The target was a bacterial PIN domain nuclease: MNYLVDTHYLLWSLFSPENIGDKVKGILTKPQSIKFVSQITFWEISLKYSLGKLELSGITPSQLLLETEKAGYVIQEMHSEDLASFWQLPVMAGHRDPFDRLLIWQCMRHKLTFVSADKRAKDYCQHGLLLAE

The starting binder was a nanobody, numbered sequentially along its chain: QVQLQESGGGLVQPGGSLRLSCAASGRTFSIIAMSWFRQAPGKEREFVAVASWSSGRTFYADSVQGRFTVSRDDAKNTVYLQMNSLKPEDTAVYYCAIYARLRDGRSEMYWGQGTQVTVSS

A model of the two together, with the target as the first chain:
């Protein structure tokens, strides 16, 4: 299985690995598959950084991208068809974060197993999301 | 679809070297990543190395770091695995895998048939 991580797990894996439970830590440090991070994650990070809502331990989002690649993550690109087809993702009550929903859609379109701290992600499994525990 | 052609496996003594290659071909695709996996008898398949096409960076499993090197030829859609200082523990079927974006905009993982590497005195 190829894994795609959300923003929380990316940042935890780089800066605060002690916050990661043993099962997910095994996936991220001794992978049996390729680990991915979305281009959208960097846009979310850059946006929050510019608003003063996110700290990166003294580095910029651009430097974080380099560190992410050095850590063995492959960047999953976001293409126009991924974005334009987003309307097909079922609407789930109480799940409104567009960054989280777009990552889920990308995972479903591209056969990636989602590694996420988002408790609402499991509601998409009935629609084809593969979710790591 | 994407087809993978692996070559370069064989029998080698401990401390020896082998070079594997994997060429990708097929209709309308772009490479996101090419990778090597291996499966020893009675064990699960494990990650060996990956080359990212966009960044040009490589990443290695701890067990092979410093002994194995991935290189690529973008013009041929080919990746190589140079395996040095081989150990009996490296004995496995080595699989090439490609993660590719297809014409319909979706991405899929494609696998080669594998090539046997045997390290034995």
């Amino acid at each position: 299985m190829n894994y795609l991580v959300d923003t929380h797990y990316l940042l935890w894996s780089l800066f605060s690995p002690e916050n990661i439970g043993d099962k997910v830590k095994g996936i991220l440090t001794k992978p049996q598959s390729i680990k991915f991070v979305s281009q959208i994650t960097f846009w979310e990070i850059s946006l929050k950084y510019s608003l003063g809502k996110l700290e990166l331990s003294g580095i910029t989002p651009s430097q974080l991208l380099l560190e992410t690649e050095k850590a063995g993550y492959v960047i999953q690109e976001m293409h126009s068809e991924d974005l334009a087809s987003f309307w097909q993702l079922p609407v789930m009550a109480g799940h409104r974060d567009p960054f989280d929903r777009l990552l889920i859609w990308q995972c479903m379109r591209h056969k990636l197993t989602f590694v996420s701290a988002d408790k609402r992600a499991k509601d998409y499994c009935q629609h084809g999301l593969l979710l790591a525990e | 679809q994407v087809q993978l052609q692996e070559s370069g496996g064989g029998l080698v003594q401990p401390g020896g070297s082998l070079r594997l290659s994997c060429a990708a071909s097929g209709r309308t695709f772009s490479i996101i990543a090419m990778s090597w996996f291996r499966q020893a008898p009675g064990k699960e398949r494990e990650f060996v190395a990956v080359a990212s096409w966009s960044s040009g960076r490589t990443f290695y499993a701890d067990s092979v770091q410093g002994r194995f090197t991935v290189s690529r030829d973008d013009a041929k859609n080919t990746v190589y695995l140079q395996m040095n200082s081989l150990k009996p523990e490296d004995t496995a079927v080595y699989y090439c895998a490609i993660y590719a974006r297809l014409r319909d905009g979706r991405s899929e993982m494609y696998w080669g048939q594998g090539t046997q590497v045997t390290v034995s005195s």

All structures were computed, so every binding effect described is a prediction rather than a measurement.

The first candidate had isoleucine in place of Ala33, which grazed target Val74, and tyrosine in place of Arg106, which lay near the like-charged target Arg109. The pair likely disfavored complex formation, and the starting design remained the current lead. No reliable binding geometry emerged to show which replacement was responsible.

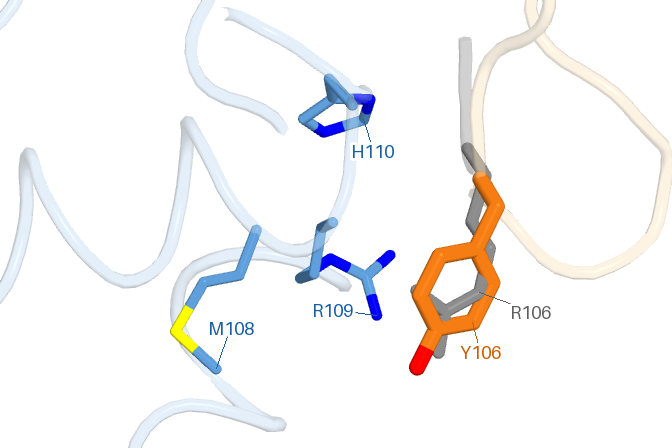
Tyrosine in place of Arg106, with the old side chain gray, the new one orange and target Met108, Arg109 and His110 blue. Dashes in these pictures mark polar contacts in a single prediction; the text goes by what most predictions agree on, which may be fewer bonds.

In CDR2, threonine in place of Ser52 and lysine in place of Arg57 altered residues resting against target Val74 and Glu69, respectively. Owing to these replacements, the modeled complex weakened. Its geometry was uncertain, but lysine may have reproduced arginine's charge without its reach.

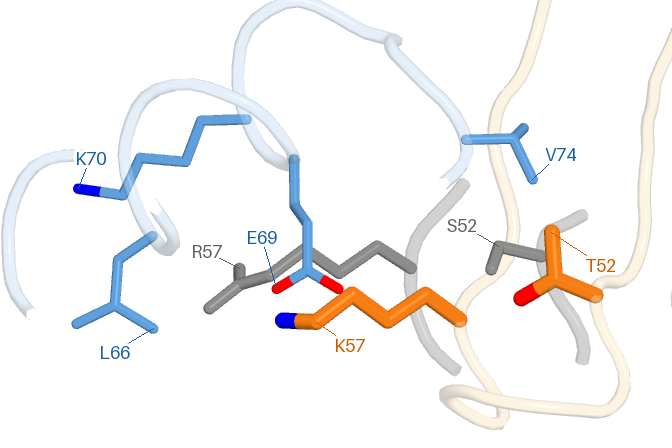
Threonine in place of Ser52 and lysine in place of Arg57, near target Glu69 and Val74.

Next came leucine in place of Val50, which contacted target Ile34, and threonine in place of Arg101, which hydrogen-bonded to target His79. With these, the binder ended up with worse predicted binding. New contacts could not be assigned, though threonine was possibly too short to reach the histidine.

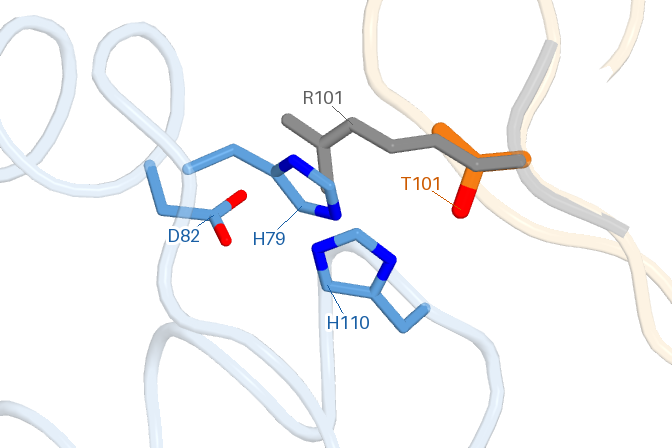
Threonine in place of Arg101, near target His79 and Asp82.

Valine in place of Ile32, which brushed target Phe36, Val74 and Gln76, accompanied proline in place of Arg106, beside target Arg109. The model suggested lower affinity and gave no dependable pose. Proline may have restricted the CDR3 backbone.

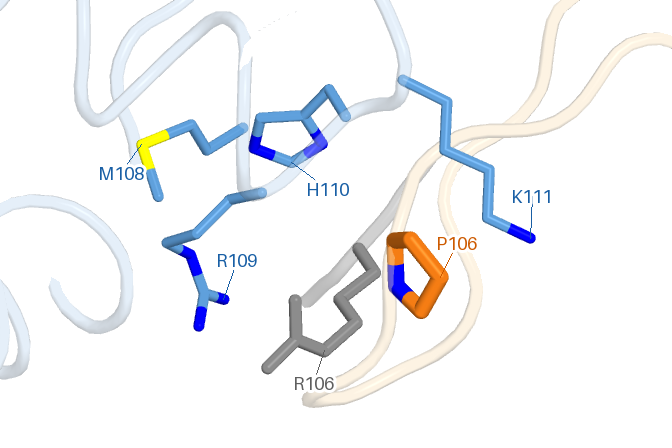
Proline in place of Arg106, near target Arg109 and His110.

Aspartate in place of Glu108 shortened a CDR3 residue that lay against target Lys111 in a salt bridge, while threonine in place of Met109 changed one that grazed target Asn2 and Ile34. Together they likely favored complex formation, and this candidate became the current lead. Asp108 kept the salt bridge without the packing, and Thr109 made no steady contact, so the contacts did not explain the gain.

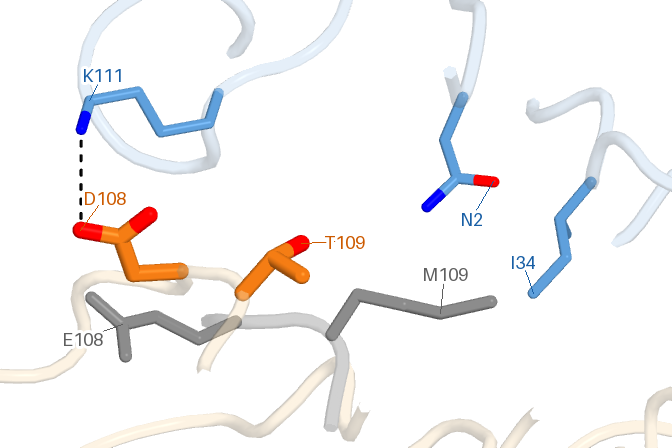
Aspartate in place of Glu108 and threonine in place of Met109, near target Asn2, Ile34 and Lys111.

Valine in place of Tyr99 was paired with tryptophan in place of Asp108, the partner of target Lys111. The tyrosine had packed against target Phe36 and Leu112 and hydrogen-bonded to the backbone of target His110. Owing to this pair, the predicted complex weakened greatly. No trustworthy pose remained, plausibly because both the aromatic ring and the salt-bridging charge were gone.

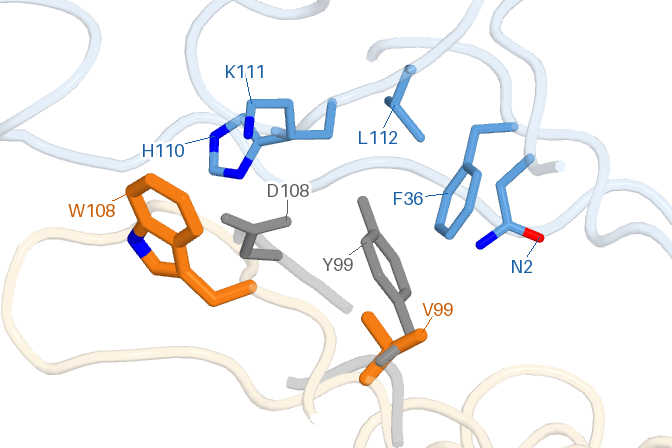
Valine in place of Tyr99 and tryptophan in place of Asp108, laid onto the earlier pose near target Phe36, Lys111 and Leu112.

Another candidate carried tyrosine in place of Arg101, which bonded to target His79, and proline in place of Arg106, which leaned on target Arg109. The binder ended up binding far worse in the model, with no settled placement. A lost hydrogen bond or a stiffened loop could have contributed.

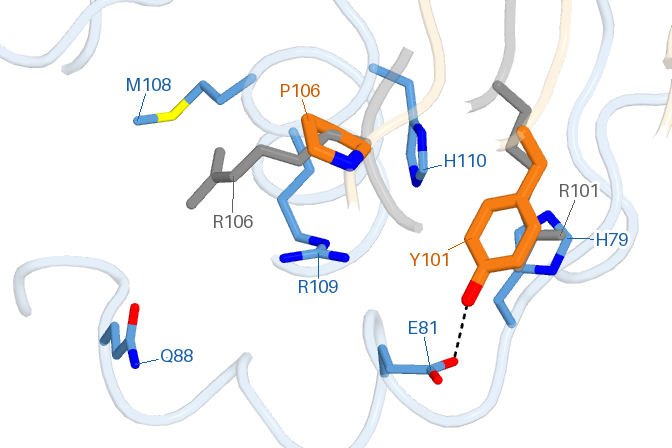
Tyrosine in place of Arg101 and proline in place of Arg106, near target His79 and Arg109.

Alanine in place of Thr58, which had no steady target contact, came with glycine in place of Arg106, the neighbor of target Arg109. The model suggested higher affinity, making this the current lead. Ala58 also lacked steady contact, and Gly106 only brushed target Arg109 and His110. Elsewhere, binder Ala33 settled against target Val74, and framework Phe37 and Phe47 against target Ile34. This added packing may have helped; relief of charge repulsion was a less certain cause, since earlier candidates lacking Arg106 had fared worse.

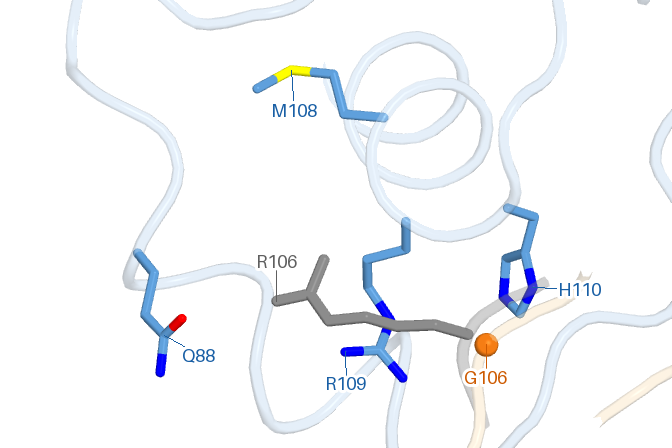
Glycine in place of Arg106, near target Arg109 and His110.

Threonine in place of Ile32, still lightly touching target Phe36, Val74 and Gln76, was combined with phenylalanine in place of Ser55, which rested on target Glu69. The combination likely disfavored complex formation strongly. The pose was unresolved, but a bulky nonpolar ring may have fitted poorly beside the glutamate.

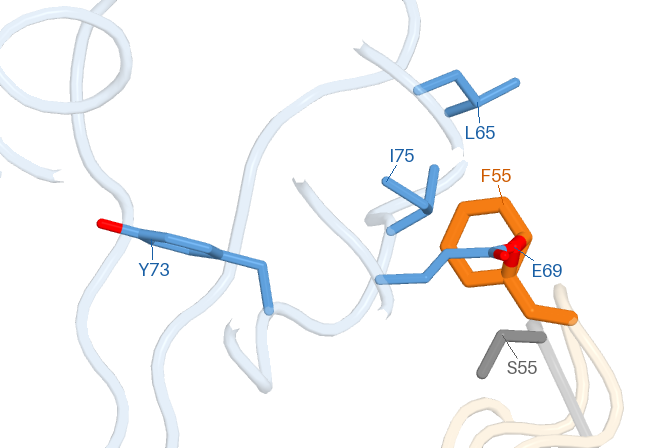
Phenylalanine in place of Ser55, near target Glu69 and Tyr73.

Tyrosine in place of Phe59, which lay on target Ala71 and Gly72, accompanied tyrosine in place of Asp104, which grazed target Glu81. Owing to these replacements, the computed complex weakened. Tyr59 only skimmed target Gly72, while Tyr104 kept the faint contact with target Glu81. Binder Ala33 lost its packing on target Val74, and binder Phe47 its backbone hydrogen bond to target Pro31. The added hydroxyl at position 59 may have unseated the ring.

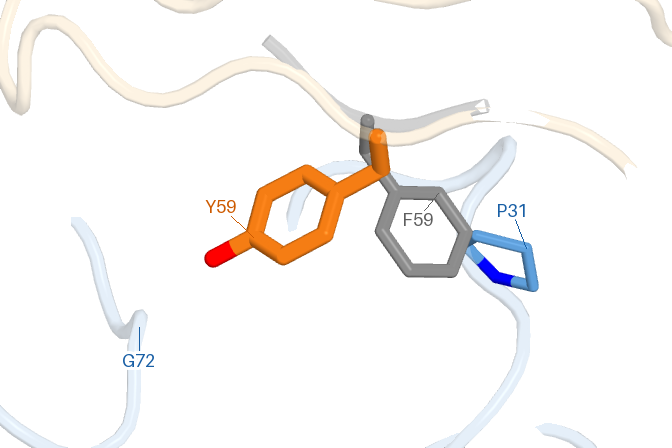
Tyrosine in place of Phe59, with the old binder laid onto the new pose near target Pro31 and Gly72.

Arginine in place of Tyr99 removed the ring lying on target Phe36 and Leu112, and aspartate in place of Thr109 changed a residue that by then hydrogen-bonded to target Asn2. As for predicted binding, this candidate ended up far worse. It had no reliable pose, perhaps because a charged side chain suited that hydrophobic patch poorly.

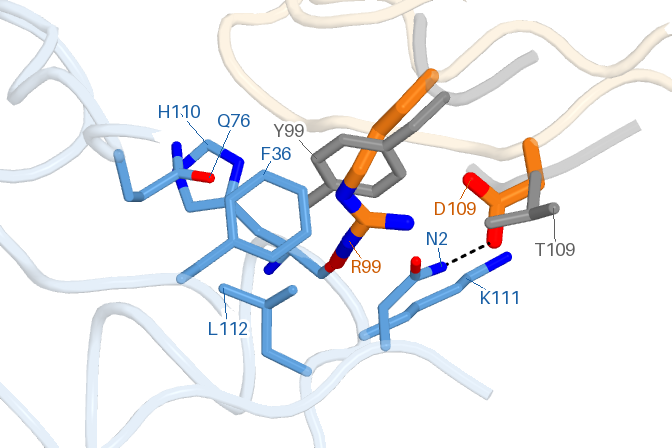
Arginine in place of Tyr99 and aspartate in place of Thr109, near target Asn2, Phe36 and Leu112.

Aspartate in place of Ser107 and serine in place of Thr109 altered the hydrogen-bond partners of target His110 and Asn2, respectively. The model suggested much lower affinity and left the contacts undefined. A larger, charged group may have disturbed the close fit against the histidine.

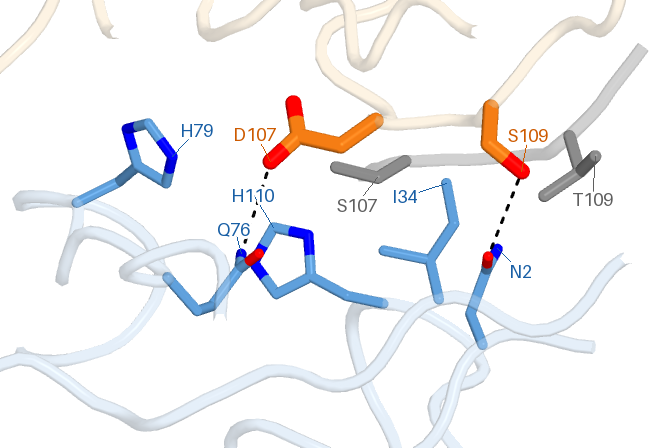
Aspartate in place of Ser107 and serine in place of Thr109, near target Asn2 and His110.

Isoleucine in place of Ser35, a CDR1 residue brushing target Ile34, was tried with tyrosine in place of Phe59, over target Ala71 and Gly72. These likely disfavored complex formation by a wide margin, and no clear pose emerged. Both candidates with Tyr59 had now fallen behind, although crowding by the new isoleucine was also possible.

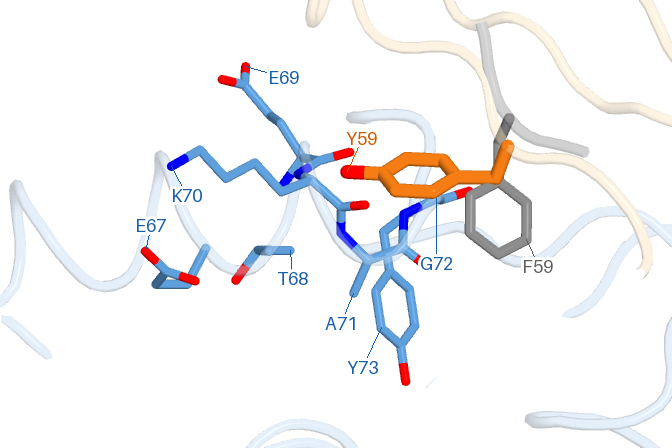
Tyrosine in place of Phe59, laid onto the earlier pose near target Ala71 and Gly72.

Tyrosine in place of Arg101, which packed against target His79, was joined by glutamate in place of Asp108, salt-bridged to target Lys111. Owing to the pair, the modeled complex weakened sharply and lacked a dependable geometry. Because glutamate had formed that bridge in the starting design, the tyrosine seemed the likelier main cause.

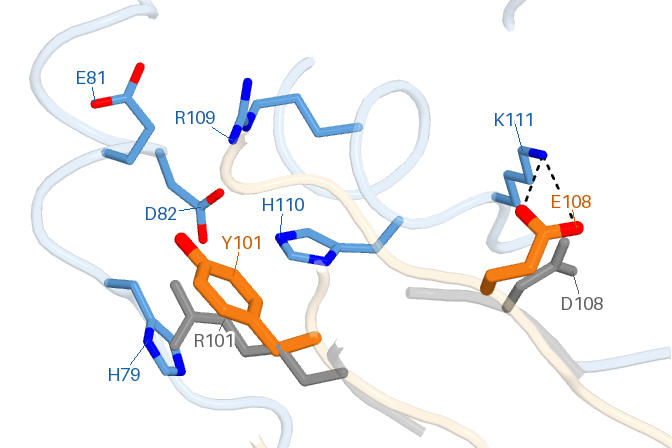
Tyrosine in place of Arg101 and glutamate in place of Asp108, near target His79 and Lys111.

Isoleucine in place of Phe59 changed the contact with target Ala71 and Gly72, and phenylalanine in place of Tyr99 changed that with target Phe36, His110 and Leu112. Here the binder ended up with far worse computed binding. Its placement was uncertain, but phenylalanine lacks the hydroxyl that presumably bonded to the target backbone.

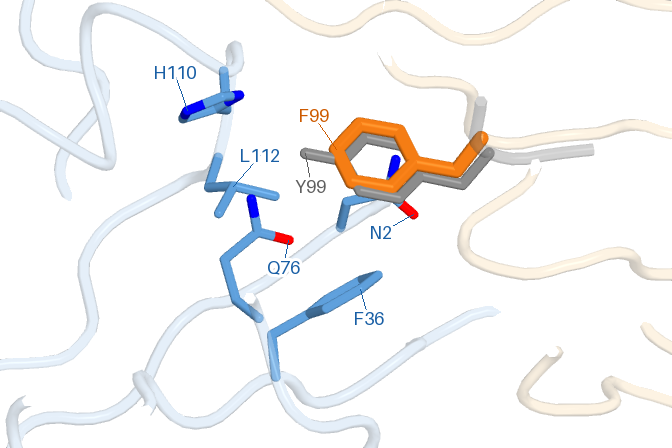
Phenylalanine in place of Tyr99, near target Phe36, His110 and Leu112.

Leucine in place of both Tyr99 and Ser107 altered residues that hydrogen-bonded to target His110. The model suggested that affinity fell far below that of the current lead, and it offered no credible pose. The inability of leucine side chains to form hydrogen bonds was a plausible reason.

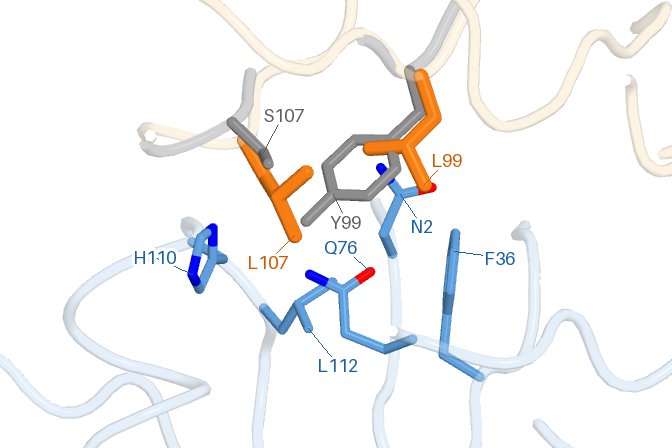
Leucine in place of Tyr99 and Ser107, laid onto the earlier pose near target Phe36 and His110.

Asparagine in place of Phe59, the ring on target Ala71 and Gly72, came with glutamine in place of Gly105, which skimmed target Glu81, Arg109 and His110. They likely disfavored complex formation heavily. The new contacts were unknown, but lost aromatic packing or reduced CDR3 flexibility could have been responsible.

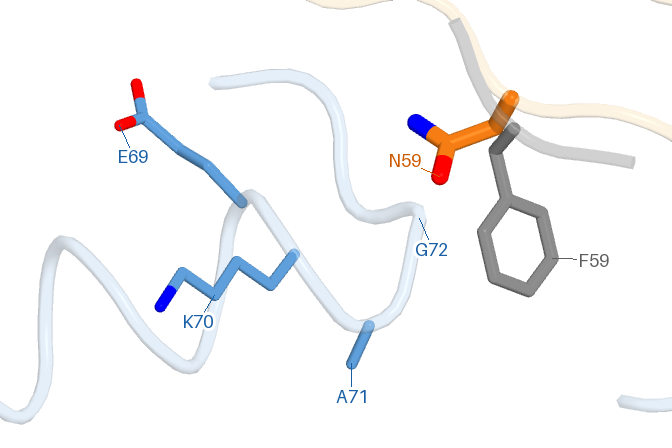
Asparagine in place of Phe59, near target Ala71 and Gly72.

Isoleucine in place of Ser52, which rested on target Val74, was paired with arginine in place of Gly106, which grazed target Arg109 and His110. Owing to these replacements, the predicted complex strengthened, and both were kept. The pose shifted, with Ile52 against target Ile34 and Arg106 back against target Arg109 despite their like charges. Binder Ile32, Phe59 and Tyr99 gained packing on target Phe36, Pro31 and Asn2, respectively. Binder Ala33 and Phe37 lost theirs on target Val74 and Ile34, and binder Glu44 lost a hydrogen bond to target Gln32. The hydrophobic contact of Ile52 may have driven the gain, although it was not tested alone.

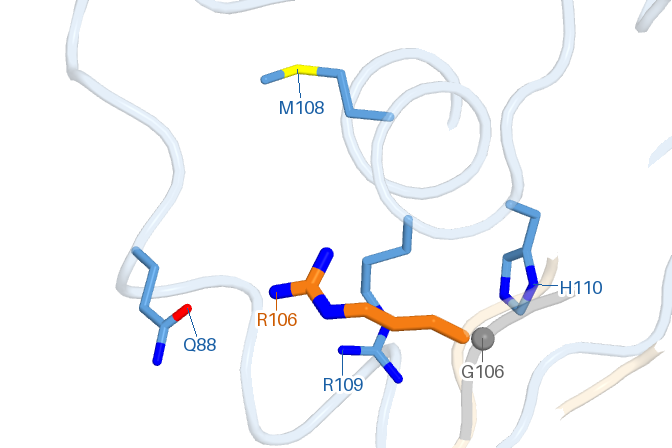
Arginine in place of Gly106, near target Arg109 and His110.

This candidate was the best overall. It differed from the start by Ile52, Ala58, Asp108 and Thr109, and was predicted to bind far better, with moderate confidence in its interface: QVQLQESGGGLVQPGGSLRLSCAASGRTFSIIAMSWFRQAPGKEREFVAVAIWSSGRAFYADSVQGRFTVSRDDAKNTVYLQMNSLKPEDTAVYYCAIYARLRDGRSDTYWGQGTQVTVSS

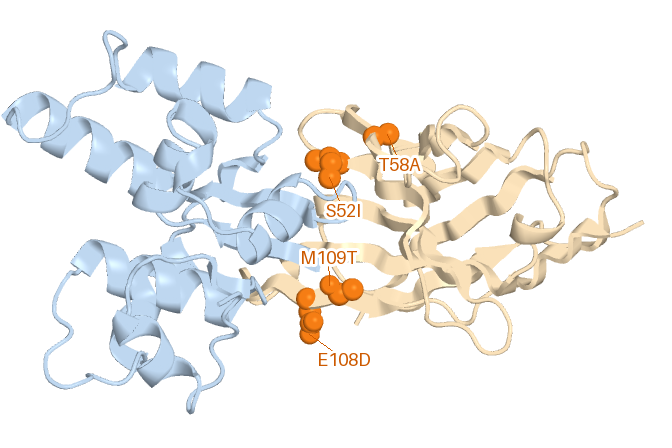
The whole final complex, with the target pale blue, the binder pale orange and side chains that differ from the start as orange spheres.

Because replacements came in pairs, preferences at single positions remained inferences. In CDR3, the predictions favored tyrosine at 99 to cover target Phe36 and Leu112 and bond to the backbone of target His110. They also favored arginine at 101 for target His79, a small hydrogen-bonding serine at 107 for target His110, and an acid at 108 for target Lys111, preferably aspartate alongside binder Thr109. In CDR2, they favored aliphatic residues at 50 and 52 against target Ile34, arginine at 57 bonding to the backbone of target Glu69 and Lys70, and phenylalanine at 59, which joined framework Phe47 on target Pro31. Binder position 106 accepted glycine or arginine. The predictions argued against proline there, against replacing Phe59, Tyr99, Arg101 or Ser107, and more tentatively against bulky residues at binder positions 35 and 55.